The target is the Activator of Hsp90 ATPase homologue 1/2-like C-terminal domain-containing protein: MKNRELRTYAHFPVSIDLLWKVWTEPDHLIHWWGPKEFTNTIHQWDFQNEGEWKMTMHGPDGTNYPNRSIFKEIIPHKKIVFEHFNPHFITTVSFENQGDSVLLDWSLLFDSEEMYEIIVKAHQADKGQQENIEKLTLYLAELQINQ

The starting design is a helical minibinder of 80 residues: SPSAASYYFLISLLYEAGVEEAEGDEDQDRAIDAALVRAARRRRPRVDIEDVVRMLRNRFPGRSREEIRRRFERARRRVR

Predicted starting complex, target first:
């Protein structure tokens, strides 16, 4: 079980309202989603159960990487679950409101240990996840300065 | 970093080949062949074909490693 799961905890010194907003509004999401030096374009953002999320990741060399997911469960200010295709994995994001801060529990569950080995160990998806968290941290700080 | 790009490159290979959308044997054949041609053409970065084989078998578990490798050898000859 845990040999096929990439799980990351991150703490953000922001309100649950702000963290939820930057996760769920595409005009915010595009500023932080993805590893370092990647940008993205969102083509479809149907933020409801069984809604489709389509995007393209733009790599630093100009290569484009299309991406598709379907939302499976959304509990406002608590949880987002989506199914990613090719490769297939289930992402679960849990938000624990601590008052002036939020603890984020971010999980990618792969179909098998072999898929985990390819994506996480051979191709460093864990490093990409940490870079994504760093971008989110910086974006949140920027938003708070501009208040 | 090239490592983050290599992950997304694998995703795009499968997506552009139609692997996600493939249903039925004829569609699967077409998608597998398209993915393998794309892998054979790619020079920057070069693709570890065993990763592509494993990902194709993950999506299409009824397809043998041997069959997919035969298809790759044909694809490689076409793109020489």
């Amino acid at each position: 079980m845990k040999n096929r799961e990439l799980r990351t905890y991150a703490h953000f010194p922001v309100s649950i309202d702000l963290l939820w907003k930057v996760w769920t509004e595409p005009d915010h999401l595009i500023h932080w989603w993805g590893p370092k030096e990647f940008t993205n374009t969102i083509h479809q953002w149907d933020f409801q159960n069984e809604g489709e999320w389509k995007m393209t990741m733009h790599g630093p060399d100009g290569t484009n990487y299309p991406n598709r997911s379907i939302f499976k469960e959304i509990i406002p200010h608590k949880k987002i679950v989506f199914e990613h295709f090719n490769p297939h994995f289930i992402t679960t994001v849990s938000f624990e409101n601590q008052g002036d801060s939020v603890l984020l529990d971010w999980s990618l569950l792969f179909d098998s240990e072999e898929m985990y080995e390819i994506i996480v160990k051979a191709h460093q998806a864990d490093k990409g996840q940490q870079e994504n968290i760093e971008k989110l941290t910086l974006y949140l700080a920027e938003l708070q300065i501009n208040q | 970093s090239p490592s983050a790009a290599s992950y997304y490159f694998l995703i795009s290979l499968l997506y552009e080949a139609g692997v996600e959308e493939a249903e039925g044997d004829e569609d699967q054949d077409r998608a597998i062949d398209a993915a393998l041609v794309r892998a054979a053409r790619r020079r920057r970065p070069r693709v570890d074909i065993e990763d592509v084989v494993r990902m194709l078998r993950n999506r299409f578990p009824g397809r043998s490693r041997e069959e997919i490798r035969r298809r790759f050898e044909r694809a490689r000859r076409r793109v020489r």

Helix 1 of the binder lies along a site that includes the target's largely nonpolar Pro35, Phe38, Met57 and Tyr65 and its loop at Asn86 and Pro87. Binder helix 3 meets a target helix bearing Glu114, Met115, Ile118 and His123. Nothing here has been assayed: the structures and all effects on binding are a model's predictions. Every substitution is in the binder, and each candidate is compared with the current lead, initially the starting design.

What does R59Q, in helix 3, do?

Prediction: The candidate comes out about level, and the current lead stays. Arg59 only grazes target Asn86, and glutamine makes no lasting contact, so the positive charge seems to contribute little here.

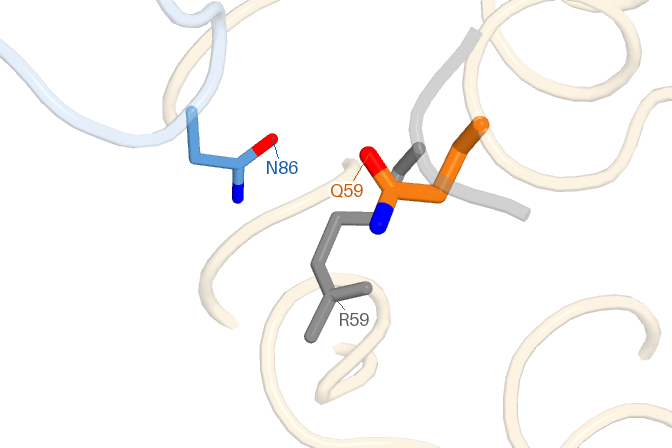
R59Q near target Asn86, with the old side chain in gray, the new one in orange and the target residue in blue. In every panel, a dashed line is a polar contact in that particular model; the discussion ignores those that don't recur across predictions.

How does R54S, also in helix 3, fare?

Prediction: It is predicted to bind better and becomes the current lead. Arg54 lies against target Glu114 and Ile118, forming a salt bridge with the glutamate. Serine gives up Ile118 but stays against Glu114 and hydrogen bonds to it. A short polar side chain may engage this carboxylate at less cost than a long, flexible one that must be held still.

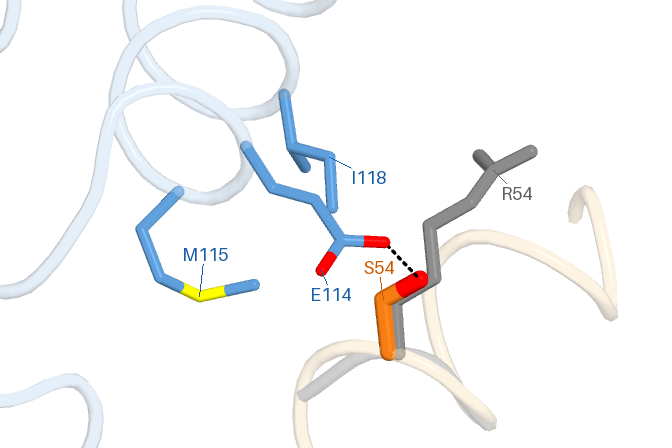
R54S with target Glu114, Met115 and Ile118.

What happens when helix 1 takes I11V and L14H together?

Prediction: The candidate falls far behind in the prediction and is dropped. In the current lead, Ile11 rests on target Asn86 and Pro87, and Leu14 on Asn86. The model cannot place the altered binder reliably. Shortening one side chain and making the other more polar could loosen the packing on this loop, but their effects cannot be separated.

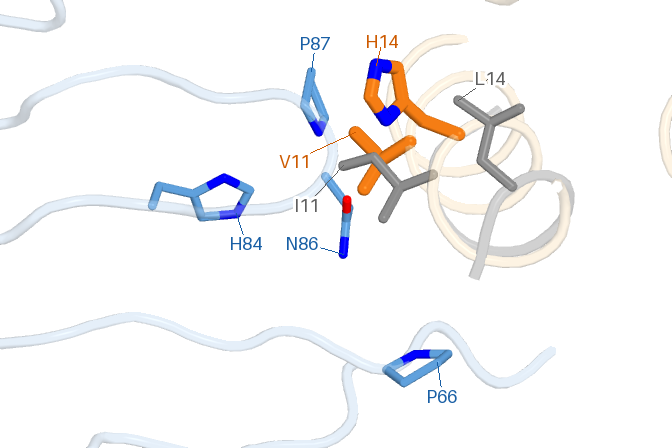
I11V and L14H with target Pro66, His84, Asn86 and Pro87.

How does S54L compare with the current lead?

Prediction: Predicted affinity decreases, so Ser54 stays. No dependable bound arrangement emerges, but a leucine side chain cannot reproduce serine's hydrogen bond to target Glu114. Placing a greasy group beside that charge is a plausible cause of the loss.

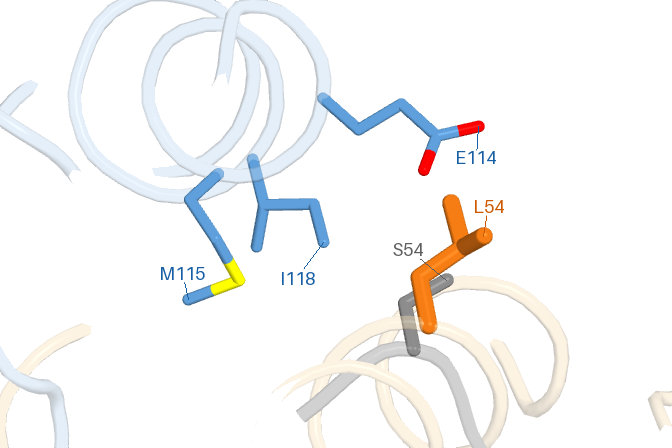
S54L with target Glu114, Met115 and Ile118.

What follows from F9V, in helix 1?

Prediction: Predicted binding is essentially unchanged, and Phe9 is retained. Both side chains only brush target Tyr65, which suggests that the ring matters little. Elsewhere, binder Ala5 picks up target Phe38, and binder Tyr7 picks up target His123 and Ala125, with no net benefit.

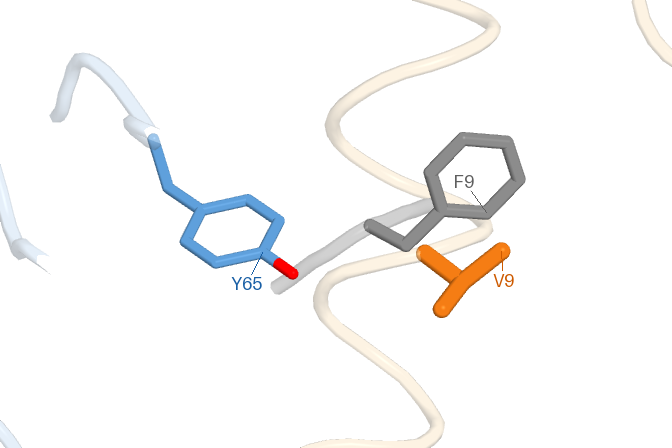
F9V beside target Tyr65.

What is the effect of D51M, in helix 3?

Prediction: There is a large predicted loss, and Asp51 is kept. The aspartate sits against target Ile118 and hydrogen bonds to His123. With methionine, the binder's placement is uncertain. Methionine offers nonpolar surface but is a poor hydrogen bond partner, so the bond to histidine is probably important.

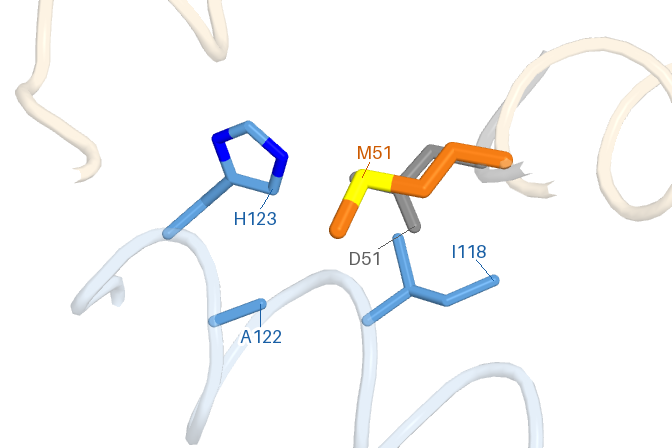
D51M with target Ile118, Ala122 and His123.

Where does I11Y leave the design?

Prediction: The modelled interface improves, making this the current lead. Like isoleucine, tyrosine lies on target Asn86 and Pro87, and its broad ring may cover the loop better, since aromatic faces pair well with proline. The start of helix 1 also adjusts: Ala4 trades target Pro35 for Lys127, Ala5 gains target Pro35 and Phe38, and binder Tyr8 loses Phe38.

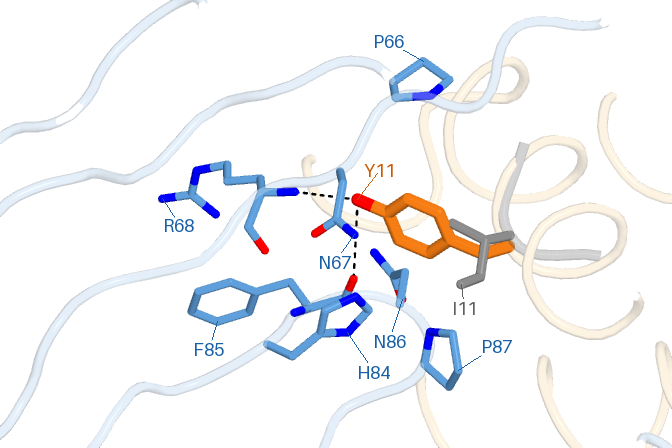
I11Y with target Pro66 to Arg68 and His84 to Pro87.

What comes of combining F9M in helix 1 with D51K in helix 3?

Prediction: This candidate is predicted to bind far worse and is set aside. In the current lead, Phe9 touches target Tyr65, while Asp51 holds target Ile118 and His123. The new complex is too uncertain to read. D51K is the likelier cause, since it reverses a charge at a position already sensitive to replacement, whereas position 9 tolerates valine. Neither substitution is tried alone, however.

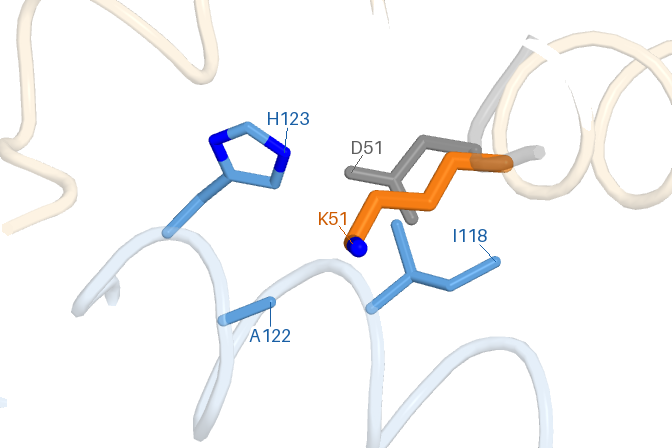
D51K with target Ile118, Ala122 and His123.

How does the pair A4D and Y11H, both in helix 1, perform?

Prediction: It comes out behind in the prediction, and neither substitution is kept. Ala4 touches target Lys127, whereas aspartate brings a negative charge close to target Glu131. His11 still lies on target Asn86 and Pro87 and adds hydrogen bonds to the backbone of Pro66 and Asn86. Binder Ser3 and Ser6 gain packing on target Gln124 and His123 respectively, while Ala5 loses target Pro35. Charge repulsion, the smaller ring or both may outweigh the new bonds.

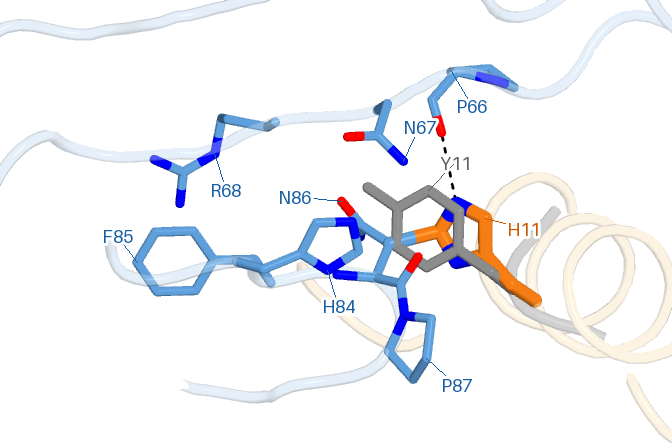
Y11H with target residues including Pro66, Asn86 and Pro87.

What does Y8W, in helix 1, change?

Prediction: Predicted affinity increases, and the candidate takes over as the current lead. Tyr8 contacts target Met57 and Tyr65. Tryptophan keeps both and also reaches Pro35, Phe38 and Asn67, so its larger ring appears to fill this mostly nonpolar patch more completely. Meanwhile, binder Tyr11 gains target Ile119, and binder Ala5 lets go of Pro35.

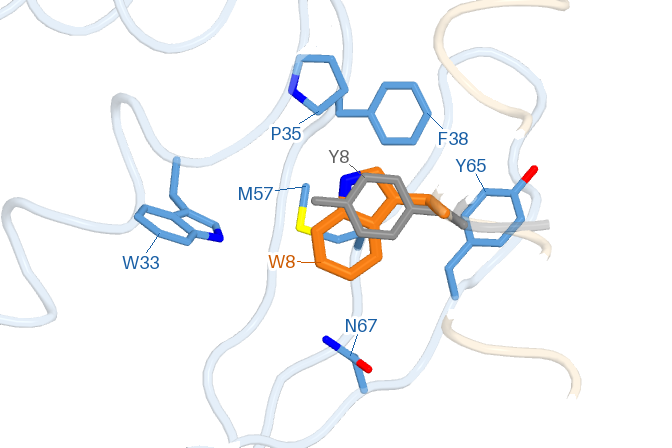
Y8W among target Trp33, Pro35, Phe38, Met57, Tyr65 and Asn67.

What results from A5V in helix 1 together with S54E in helix 3?

Prediction: The modelled interface deteriorates sharply, and the current lead stands. Ala5 sits against target Phe38, and Ser54 hydrogen bonds to target Glu114. The candidate yields no trustworthy bound structure. Valine might crowd the phenylalanine, and the new glutamate might repel Glu114, but either substitution could be responsible.

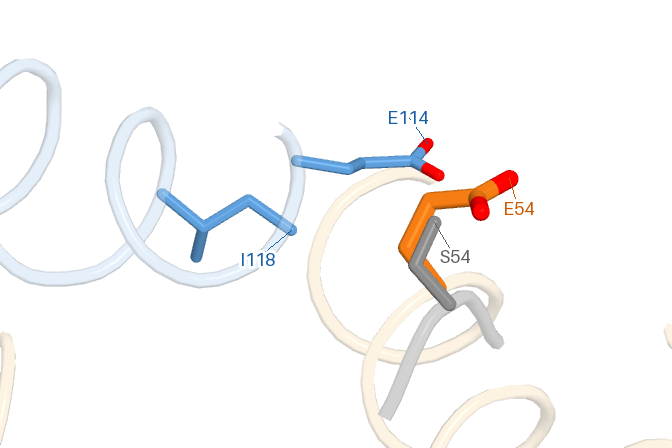
S54E with target Glu114 and Ile118.

And what of A5S on its own?

Prediction: It comes out far behind in the prediction, so Ala5 remains. Serine keeps alanine's contact with target Phe38 and adds Pro35, so lost packing is not the explanation. One possibility is that a hydroxyl is costly to bury against these nonpolar rings.

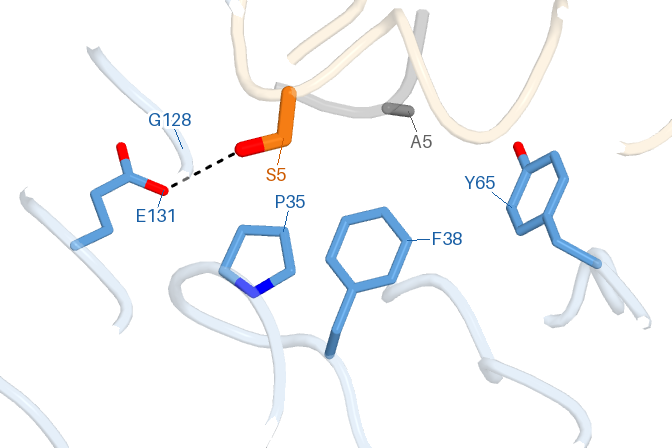
A5S with target Pro35, Phe38, Tyr65, Gly128 and Glu131.

How does the design respond to R78A, in helix 4?

Prediction: Predicted affinity decreases steeply, and Arg78 is kept. Neither arginine nor alanine has a stable contact with the target, so the contacts do not explain this result. An effect on the binder's own fold is conceivable.

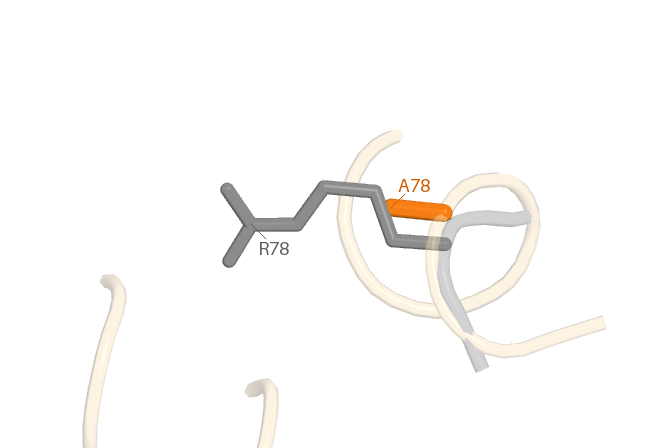
R78A, with the old binder laid onto the new pose and no target residue near enough to draw.

What does M55L do in helix 3?

Prediction: The candidate is predicted to bind worse and is not adopted. Met55 spans target Pro87 and Met115, while leucine touches only Pro87. The shorter, branched side chain apparently lacks the reach to bridge them.

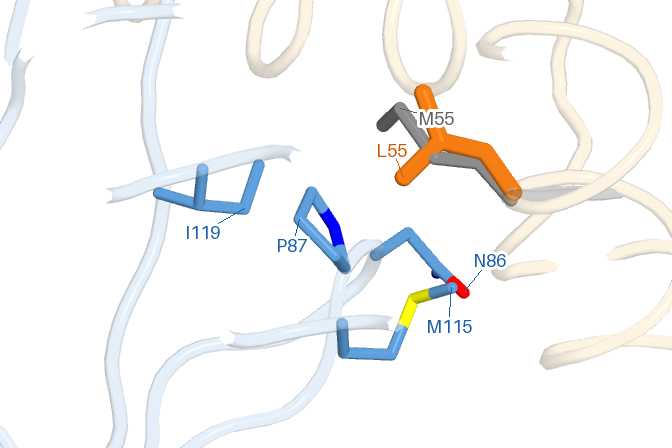
M55L with target Asn86, Pro87, Met115 and Ile119.

How does L10I, in helix 1, turn out?

Prediction: It brings a predicted loss, so Leu10 stays. Leucine lies against target His123, which isoleucine only skims, and binder Tyr11 loses target Ile119. The two side chains are the same size, so branching closer to the backbone probably gives a poorer fit.

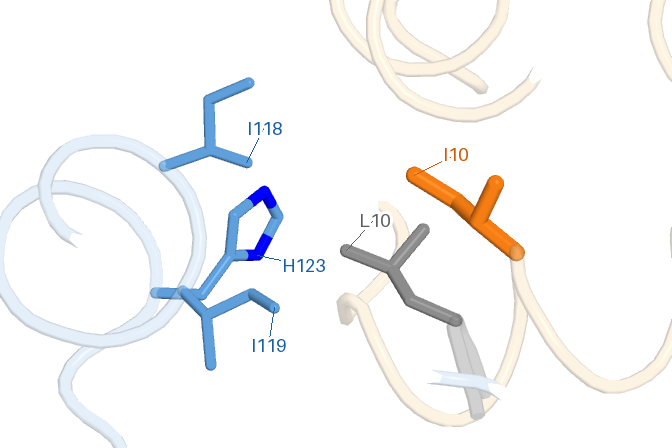
L10I with target Ile118, Ile119 and His123.

What happens when V47I, in the loop before helix 3, accompanies M55L?

Prediction: The pair comes out ahead in the prediction and becomes the current lead. Val47 has no persistent target contact, while isoleucine lightly touches target His123. Leu55 again keeps target Pro87 and loses Met115, and binder Leu14 gains Pro87. Because M55L alone is a predicted loss, V47I appears to make the difference, though it may depend on the leucine. Its faint contact hardly explains the gain, which could reflect a subtle repacking of the binder.

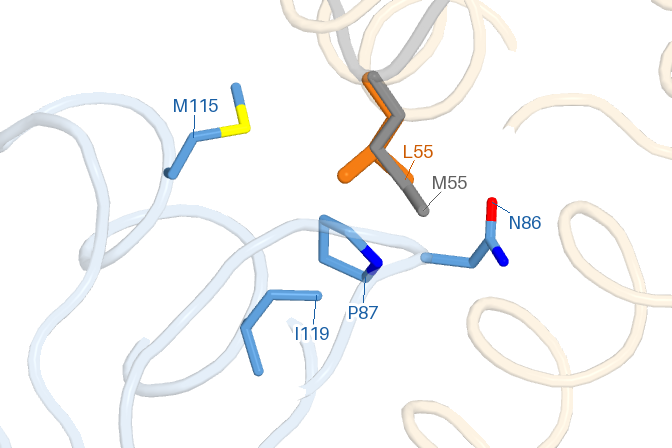
M55L, made together with V47I, beside target Asn86, Pro87, Met115 and Ile119.

This candidate is the best overall. It carries Y8W, I11Y, V47I, R54S and M55L, and is predicted to bind far better than the starting design, with a confidently modelled interface.

Its sequence is: SPSAASYWFLYSLLYEAGVEEAEGDEDQDRAIDAALVRAARRRRPRIDIEDVVSLLRNRFPGRSREEIRRRFERARRRVR

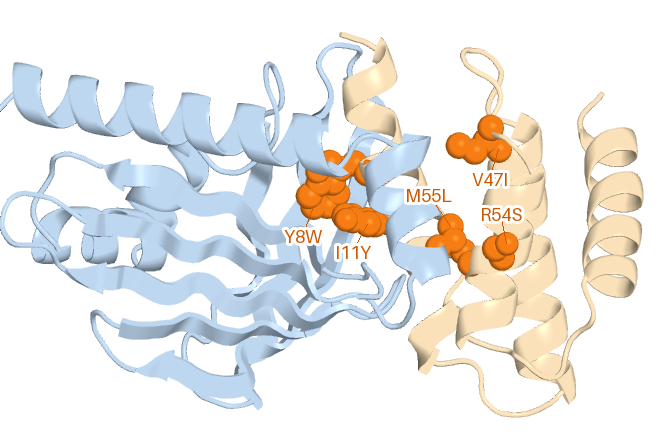
The whole final complex, with the target in pale blue, the binder in pale orange and the side chains that differ from the start as orange spheres.

Against this target, the predictions favor large aromatic side chains on binder helix 1. Tryptophan at position 8 covers the target patch around Pro35, Phe38, Met57 and Tyr65, and tyrosine at 11 ends up against target His84, Pro87, Phe89 and Ile119. Around them, the model prefers alanine to serine at 5, and leucine to isoleucine at 10, beside target His123. Binder Leu14 lies on the target's Asn86 and Pro87, and binder Glu20 forms a salt bridge with target Arg68, although neither is varied alone.

On helix 3, the predictions favor short polar side chains: aspartate at 51 to hydrogen bond with target His123, and serine at 54 to do so with target Glu114. Leucine at 55 is favored only in company with isoleucine at 47, while positions 9 and 59 tolerate the single substitutions tried. The predictions argue against nonpolar replacements at 51 and 54, and against trimming binder Arg78 despite its distance from the target. More tentatively, since the evidence comes from paired substitutions, they discourage smaller side chains at 11 and acidic ones near the target's Glu114 or Glu131.